Student: The target is a cAMP-binding domain from Bacillota, of the kind found in CRP or protein kinase A regulatory subunits: MKNLGKLQRKQLFSQLPVPIVTKYLSHCLSKKYKKKAEIFGPEEHSEYIYLVVSGRIRVYLRYPNGKEFTLTLLDAGDTYSGHTRAFGQAIVDSEILFIPVETFRNLLMEVPSFAMTVIGVLGDSLKNSINTIESLVFKEVNKRLYQFIYSLALSSDRQELHSFQVNIGLTHQQIATIVGSTRQTVNTFFNNLQKEGVLILGKDKIIIQKFDIIMERAKDDDE

The starting design is an 88-residue minibinder: EIEELLIKLRDFQDDFIRFFSGFNPDADEERTERFAEKLEEIIEEIDEAIEDSDDGDDDDDDDDEFKESLKQLKIDLRILFKLVKRLL

A model of the two together, with the target as the first chain:
Amino acid sequence: MKNLGKLQRKQLFSQLPVPIVTKYLSHCLSKKYKKKAEIFGPEEHSEYIYLVVSGRIRVYLRYPNGKEFTLTLLDAGDTYSGHTRAFGQAIVDSEILFIPVETFRNLLMEVPSFAMTVIGVLGDSLKNSINTIESLVFKEVNKRLYQFIYSLALSSDRQELHSFQVNIGLTHQQIATIVGSTRQTVNTFFNNLQKEGVLILGKDKIIIQKFDIIMERAKDDDE
Amino acid sequence: EIEELLIKLRDFQDDFIRFFSGFNPDADEERTERFAEKLEEIIEEIDEAIEDSDDGDDDDDDDDEFKESLKQLKIDLRILFKLVKRLL
């Protein structure tokens, strides 16, 4: 199972019977956002839970000097309830469902099995949060870049065994904010992999030539 | 201090895995109570770590990133705590 976290996050509402989903979610506001559009900013109080219907959202911090730090990425099926200083931005065309917090509470009260589903999803979110904290303290930038590429490859429907295209949709500067590095380091990383024949760089995409090498280099040594 | 918190977070992650594995809410009241206590403890540890990072003399962006990452984790843990308490 190569995309376990994403798969489990997609299950938050997908396992509920259609009549229940219709009862609680059919009246919620849905909005489409183009790539680079901001979805939310810092809020002291949020009355909504954001559900990603499609696309991908970057949740990040923005500093006065213009530096950014990505806290997490949200894929289709993921939810977010921001009560921090974070911003949310679509990194591909995306659709977001705005679920009032009270609607979510009512669903939890009326469907006890939904609580168990939410607990399972939170377990995966906790694992990802702890991994992010660990990466801030101990992981090398190059390993984080390999893990980033590996994650993107898994999110795409891979059609070929070890040579296939991945649409990144991000600049090297944006990738640098995701992995906690500089644009120069990211440039050097990709150029070295192209020189090695592991991938070929395109304008907004990469062509992975040796996926097994990326997979091996993304692994933690103890796993 | 920071490494000690990471150890506690990994221990808690193991506690969650044990709690959720094969869990039956109708039969596992003691297991649920024990996990709720561990949840309360780890939330307090995170709160202490957040307070310590507010120490004032460092204008370091890395401290802000660590602090906000802890706040995101705390939000999830508080939701989890409320859900676990409802099982009791």

How does it sit?

Tutor: Its first and third helices lie along the target helix running from Met116 to Phe138, and the third also reaches target strand residues such as Tyr63 and Phe69. All structures and binding effects here are predicted, not measured.

Student: Binder Gln72 touches target Leu71 and hydrogen-bonds to Tyr80. Does Q72K weaken the interaction?

Tutor: No, the predicted interaction is essentially unaffected. Lysine bonds to target Ser125 and Ser129 instead, apparently an even trade. The starting sequence remains our working design.

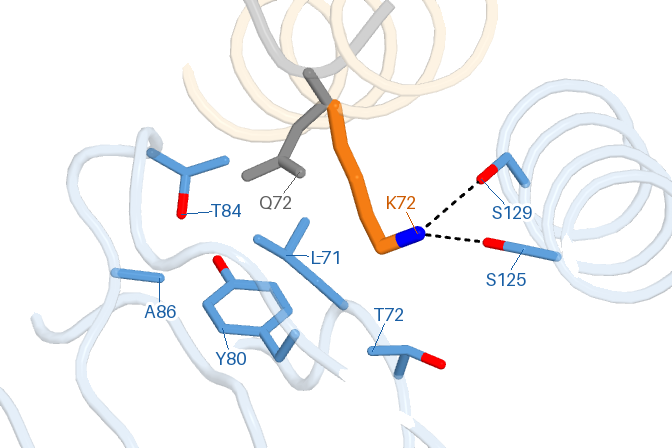
Q72K near target Tyr80, Ser125 and Ser129, with the old side chain gray, the new one orange and target residues blue. In every panel, a dashed line is a polar contact in that particular model; the discussion ignores those that don't recur across predictions.

Student: Binder Ile75 rests against target His83. Is I75N a gain, loss or wash?

Tutor: A predicted wash, so it is not kept. Asparagine also meets His83, suggesting this spot doesn't need a hydrophobic side chain.

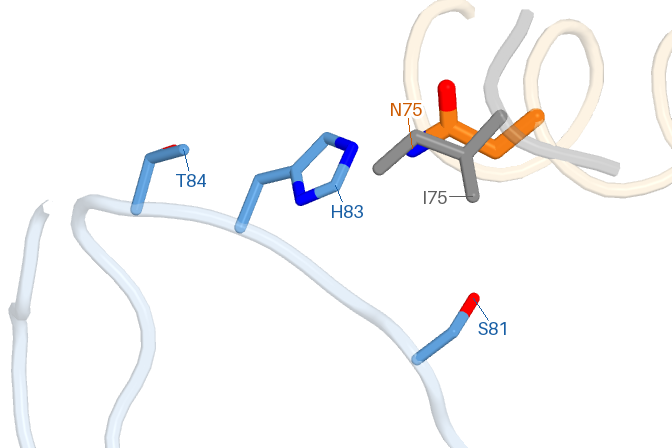
I75N beside target Ser81, His83 and Thr84.

Student: Binder Leu9 touches target Ile130, while binder Leu87 grazes Met116 and Ile119. How would you label L9K with L87Q?

Tutor: A large predicted loss, with no reliable placement of the binder. Both edits put polar groups against hydrophobic surface, so either could be responsible.

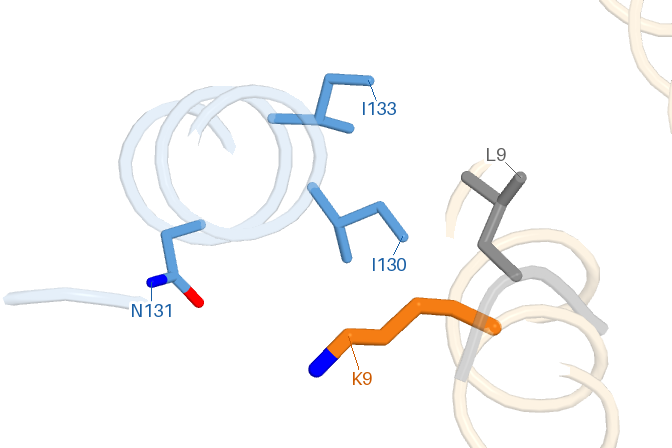
L9K laid onto the earlier pose, near target Ile130, Asn131 and Ile133.

Student: Binder Phe16 covers target Ile119 and Gly123, and binder Leu70 meets Ile133. Do F16E and L70E make the binder less sticky?

Tutor: Yes, far less in the prediction, and its position becomes uncertain. Burying carboxylates against nonpolar surface is probably costly, though the edits can't be separated.

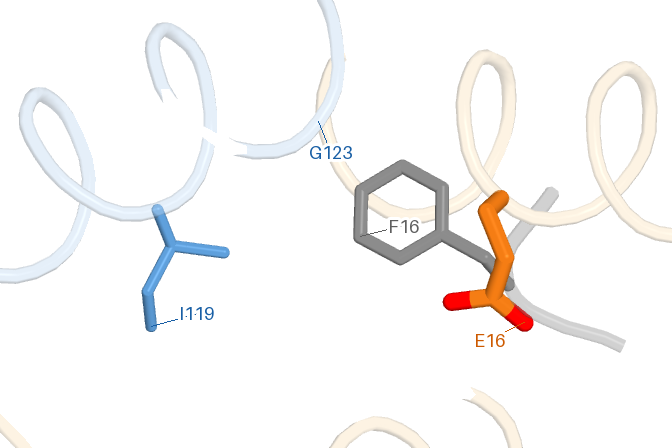
F16E beside target Ile119 and Gly123.

Student: Back to binder Leu9, against target Ile130. Does L9F alone weaken the interaction?

Tutor: Yes, it is predicted to weaken it, and no dependable pose emerges. Phenylalanine is hydrophobic too, so shape presumably matters here.

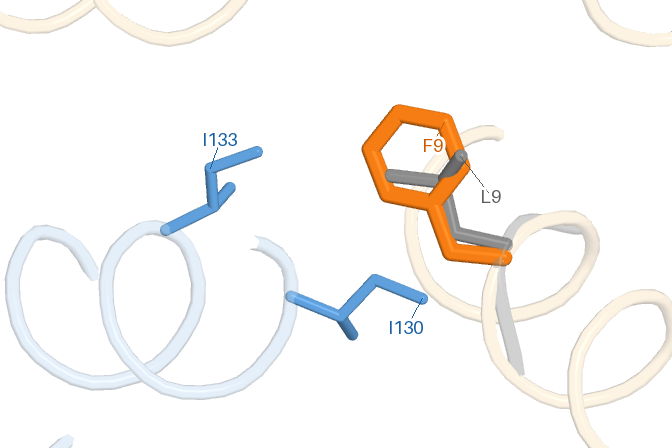
L9F laid onto the earlier pose, near target Ile130 and Ile133.

Student: Binder Phe20 lies on target Met116, Ile119 and Gly120. A quick check on F20M?

Tutor: A large predicted gain, and this mutant becomes the working design. Methionine keeps Met116 and Ile119 but leaves Gly120; its flexible chain may fit better than a rigid ring. Elsewhere, binder Asp64 gains a salt bridge with target Arg85.

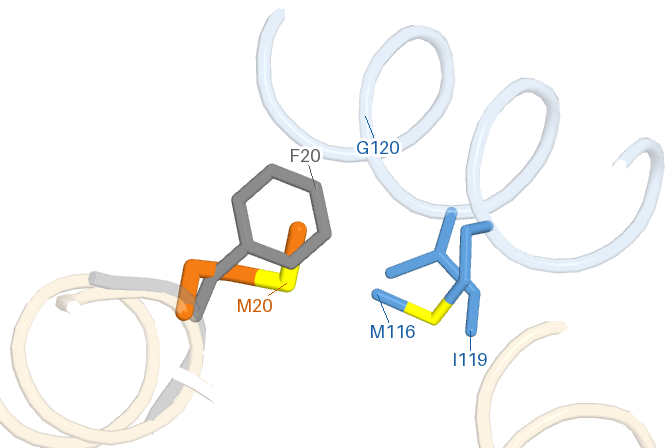
F20M near target Met116, Ile119 and Gly120, with the old binder laid onto the new pose.

Student: Binder Leu6 now touches target Glu134, and binder Gln13 touches Ile130. What label fits L6I with Q13W?

Tutor: Neutral, as modelled, so neither is kept. Isoleucine adds target Ile133 and Val137, and tryptophan adds Gly123 and Lys127. Extra contact need not mean a better fit.

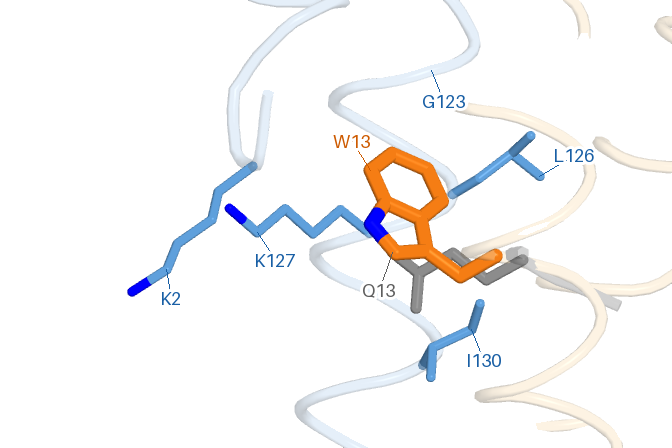
Q13W near target Gly123, Lys127 and Ile130.

Student: Binder Leu9 sits against target Ile130 and Ile133, and binder Glu68 against Leu61 and Arg85. Is the L9V, E68Q mutant less sticky?

Tutor: Yes, much less by prediction, without a trustworthy pose. Valine may be too short, or glutamine may forfeit an attraction to Arg85.

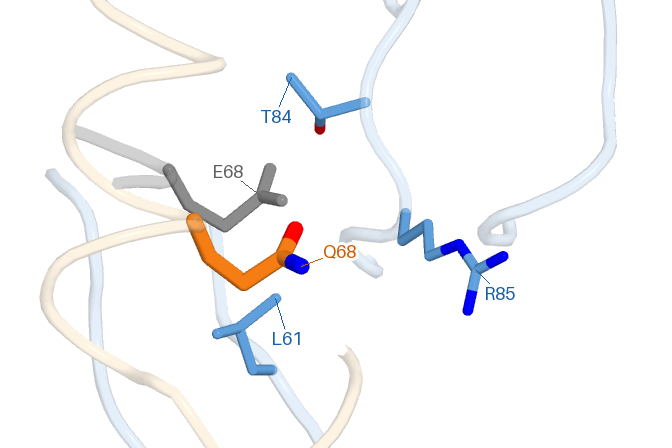
E68Q near target Leu61, Thr84 and Arg85.

Student: Binder Glu65 contacts target Tyr63, Phe69 and Leu136 and pairs with Lys67. Binder Leu73 nestles among target Leu126, Ser129, Ile130 and Ile133. Do E65Y and L73W weaken the interaction?

Tutor: Yes, severely in the model, which finds no settled pose. Either large ring might crowd an already occupied space.

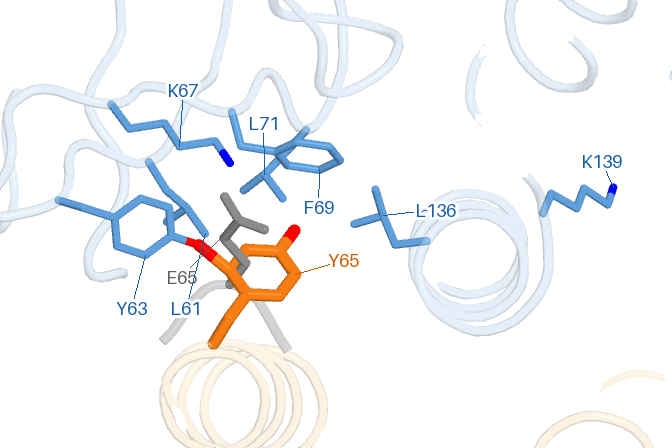
E65Y among target Tyr63, Lys67, Phe69 and Leu136.

Student: Binder Phe16 covers target Ile119 and Gly123; binder Asp64 touches Tyr63 and pairs with Arg85. F16Y with D64K: gain, loss or wash?

Tutor: A large predicted loss. Tyrosine hydrogen-bonds to the target's Gly120 backbone, while lysine keeps Tyr63 but loses the salt bridge. Repulsion from Arg85 is plausible, though this pair can't establish it.

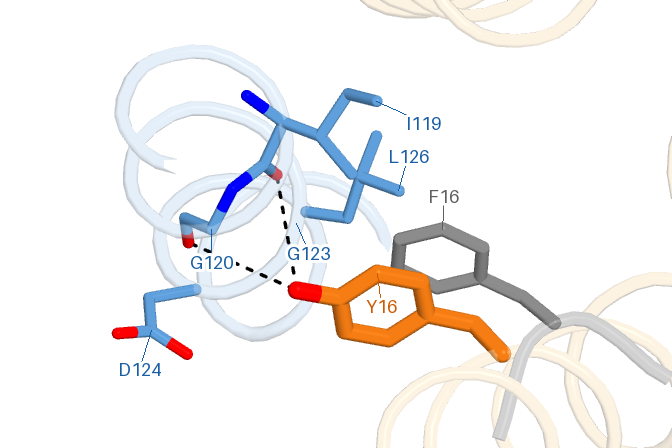
F16Y near target Ile119, Gly120 and Gly123.

Student: Again take binder Phe16, on target Ile119 and Gly123, now with binder Glu65, by target Tyr63, Lys67, Phe69 and Leu136. How do you label F16Y with E65N?

Tutor: A predicted gain, and both join the working design. Tyrosine bonds to target Asp124 and the Gly120 backbone. Asparagine gives up Lys67 but adds a side-chain hydrogen bond to Tyr63. Since tyrosine is acceptable here, suspicion for the previous loss falls on D64K. The Arg85 bridge disappears here too, so lysine's charge may matter more than the missing bridge.

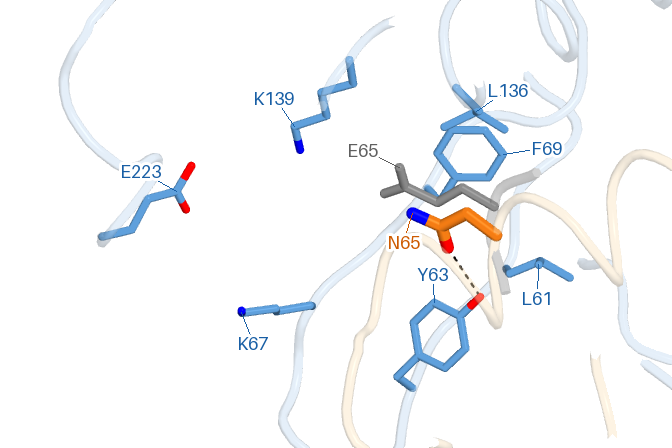
E65N among target Tyr63, Lys67, Phe69 and Leu136.

Student: Binder Phe12 just brushes target Leu126, and binder Leu70 meets Ile133. Do F12Y and L70R reduce stickiness?

Tutor: Yes, the computed drop is large and the pose unresolved. Charge at binder position 70 is again a suspect, but the added hydroxyl could also hurt.

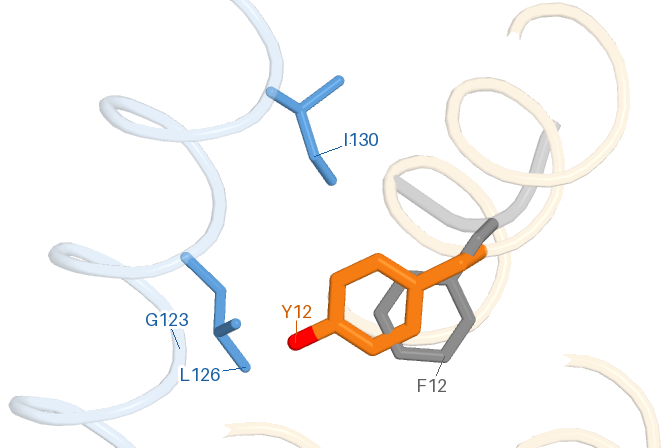
F12Y near target Gly123, Leu126 and Ile130.

Student: Binder Leu6 now spans target Ile133, Glu134, Val137 and Phe138, with binder Leu70 still on Ile133. Do L6V and L70A weaken the interaction?

Tutor: No, it is predicted to tighten, and both are carried forward. Valine keeps all but Ile133, which alanine hardly reaches. Smaller side chains may let the helices settle better, though neither edit earns individual credit.

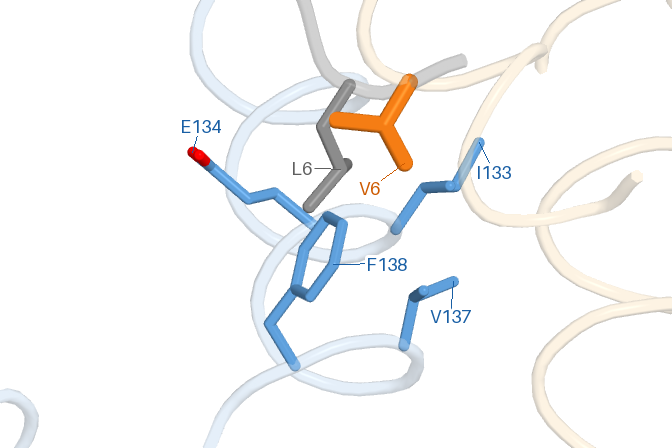
L6V near target Ile133, Glu134, Val137 and Phe138.

Student: Binder Asp64 leans on target Tyr63. Your quick verdict on D64E?

Tutor: A predicted wash, so aspartate stays. Glutamate retains the contact and charge, and its extra length seems unimportant.

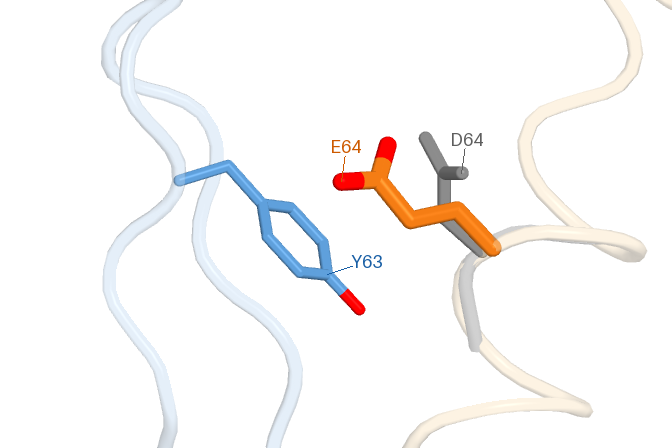
D64E beside target Tyr63.

Student: Binder Phe66 presses against target Ile133 and Val137. Label F66T: gain, loss or neutral?

Tutor: A predicted gain, which the working design adopts. Threonine only skims target Ile133, Leu136 and Val137, while binder Leu73 regains Leu126. Removing the ring may improve the seating, but contacts alone don't explain it.

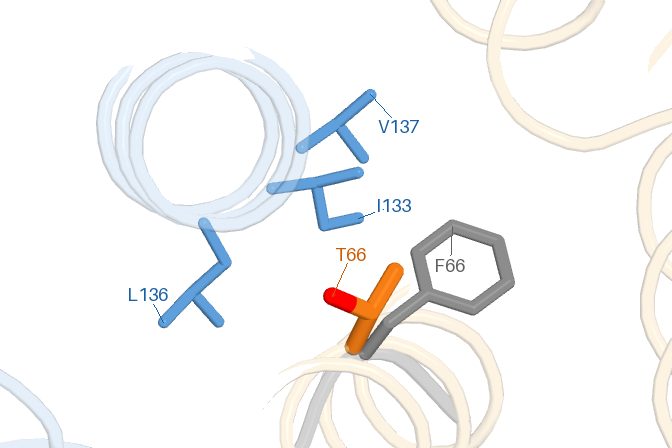
F66T near target Ile133, Leu136 and Val137.

Student: Binder Ser69 touches target Ile133. With S69Y, is the binder less sticky?

Tutor: Yes, predicted to be far less sticky, so serine stays. Tyrosine reaches target Phe69, Leu71, Thr132, Ile133 and Leu136 and bonds to the Leu71 backbone. Yet binder Asp62, Asn65 and Glu68 lose their respective contacts with target Arg144, Leu136 and Tyr63, suggesting the ring displaces its neighbors.

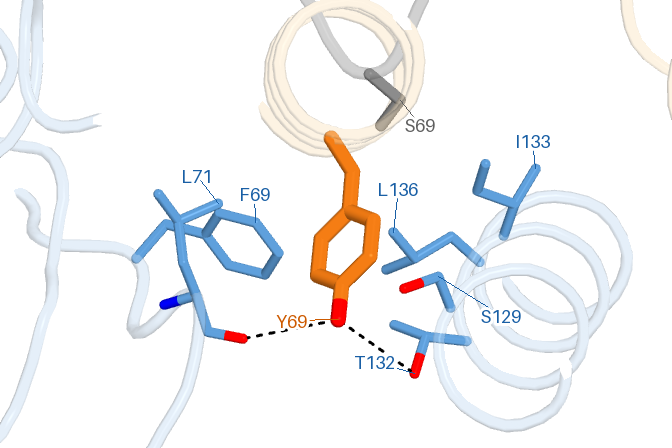
S69Y among target Phe69, Leu71, Thr132, Ile133 and Leu136.

Student: Which design is best overall?

Tutor: The one carrying L6V, F16Y, F20M, E65N, F66T and L70A, predicted to bind far better than the start, with a confidently modelled interface: EIEELVIKLRDFQDDYIRFMSGFNPDADEERTERFAEKLEEIIEEIDEAIEDSDDGDDDDDDDDNTKESAKQLKIDLRILFKLVKRLL

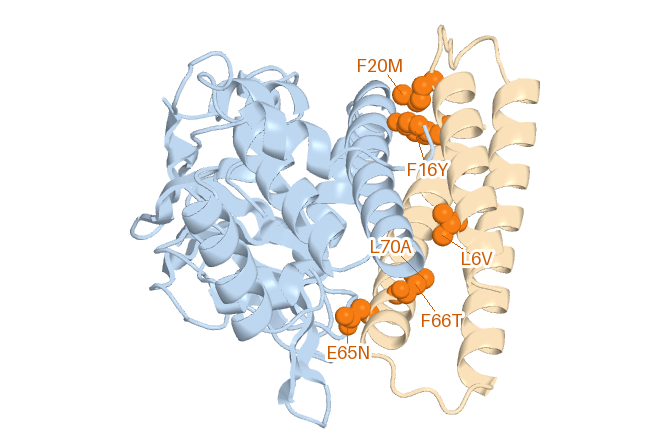
The final complex, with the target pale blue, the binder pale orange and side chains that differ from the start as orange spheres.

Student: What does this target want from a binder?

Tutor: The predictions favor closely fitted hydrophobic side chains along the target helix. Binder Leu9 and Leu73 cover target Ile133 and its neighbors, and every mutant replacing either fares worse. Binder Leu77, Ile79, Leu80 and Leu83 extend that surface toward target Leu122 and Ile119, while binder Arg10 pairs with target Glu134, although those positions go untested.

On the binder, they favor flexible methionine at 20 and smaller side chains at 66 and 69. With less certainty, because the edits come in pairs, they favor valine at 6 with alanine at 70, and hydrogen-bonding tyrosine at 16 with asparagine at 65. Either acid suits 64. They disfavor aromatic rings at 9, 66 and 69, and probably also bulk at 65 or 73, charge at 9, 16 or 70, and lysine at 64.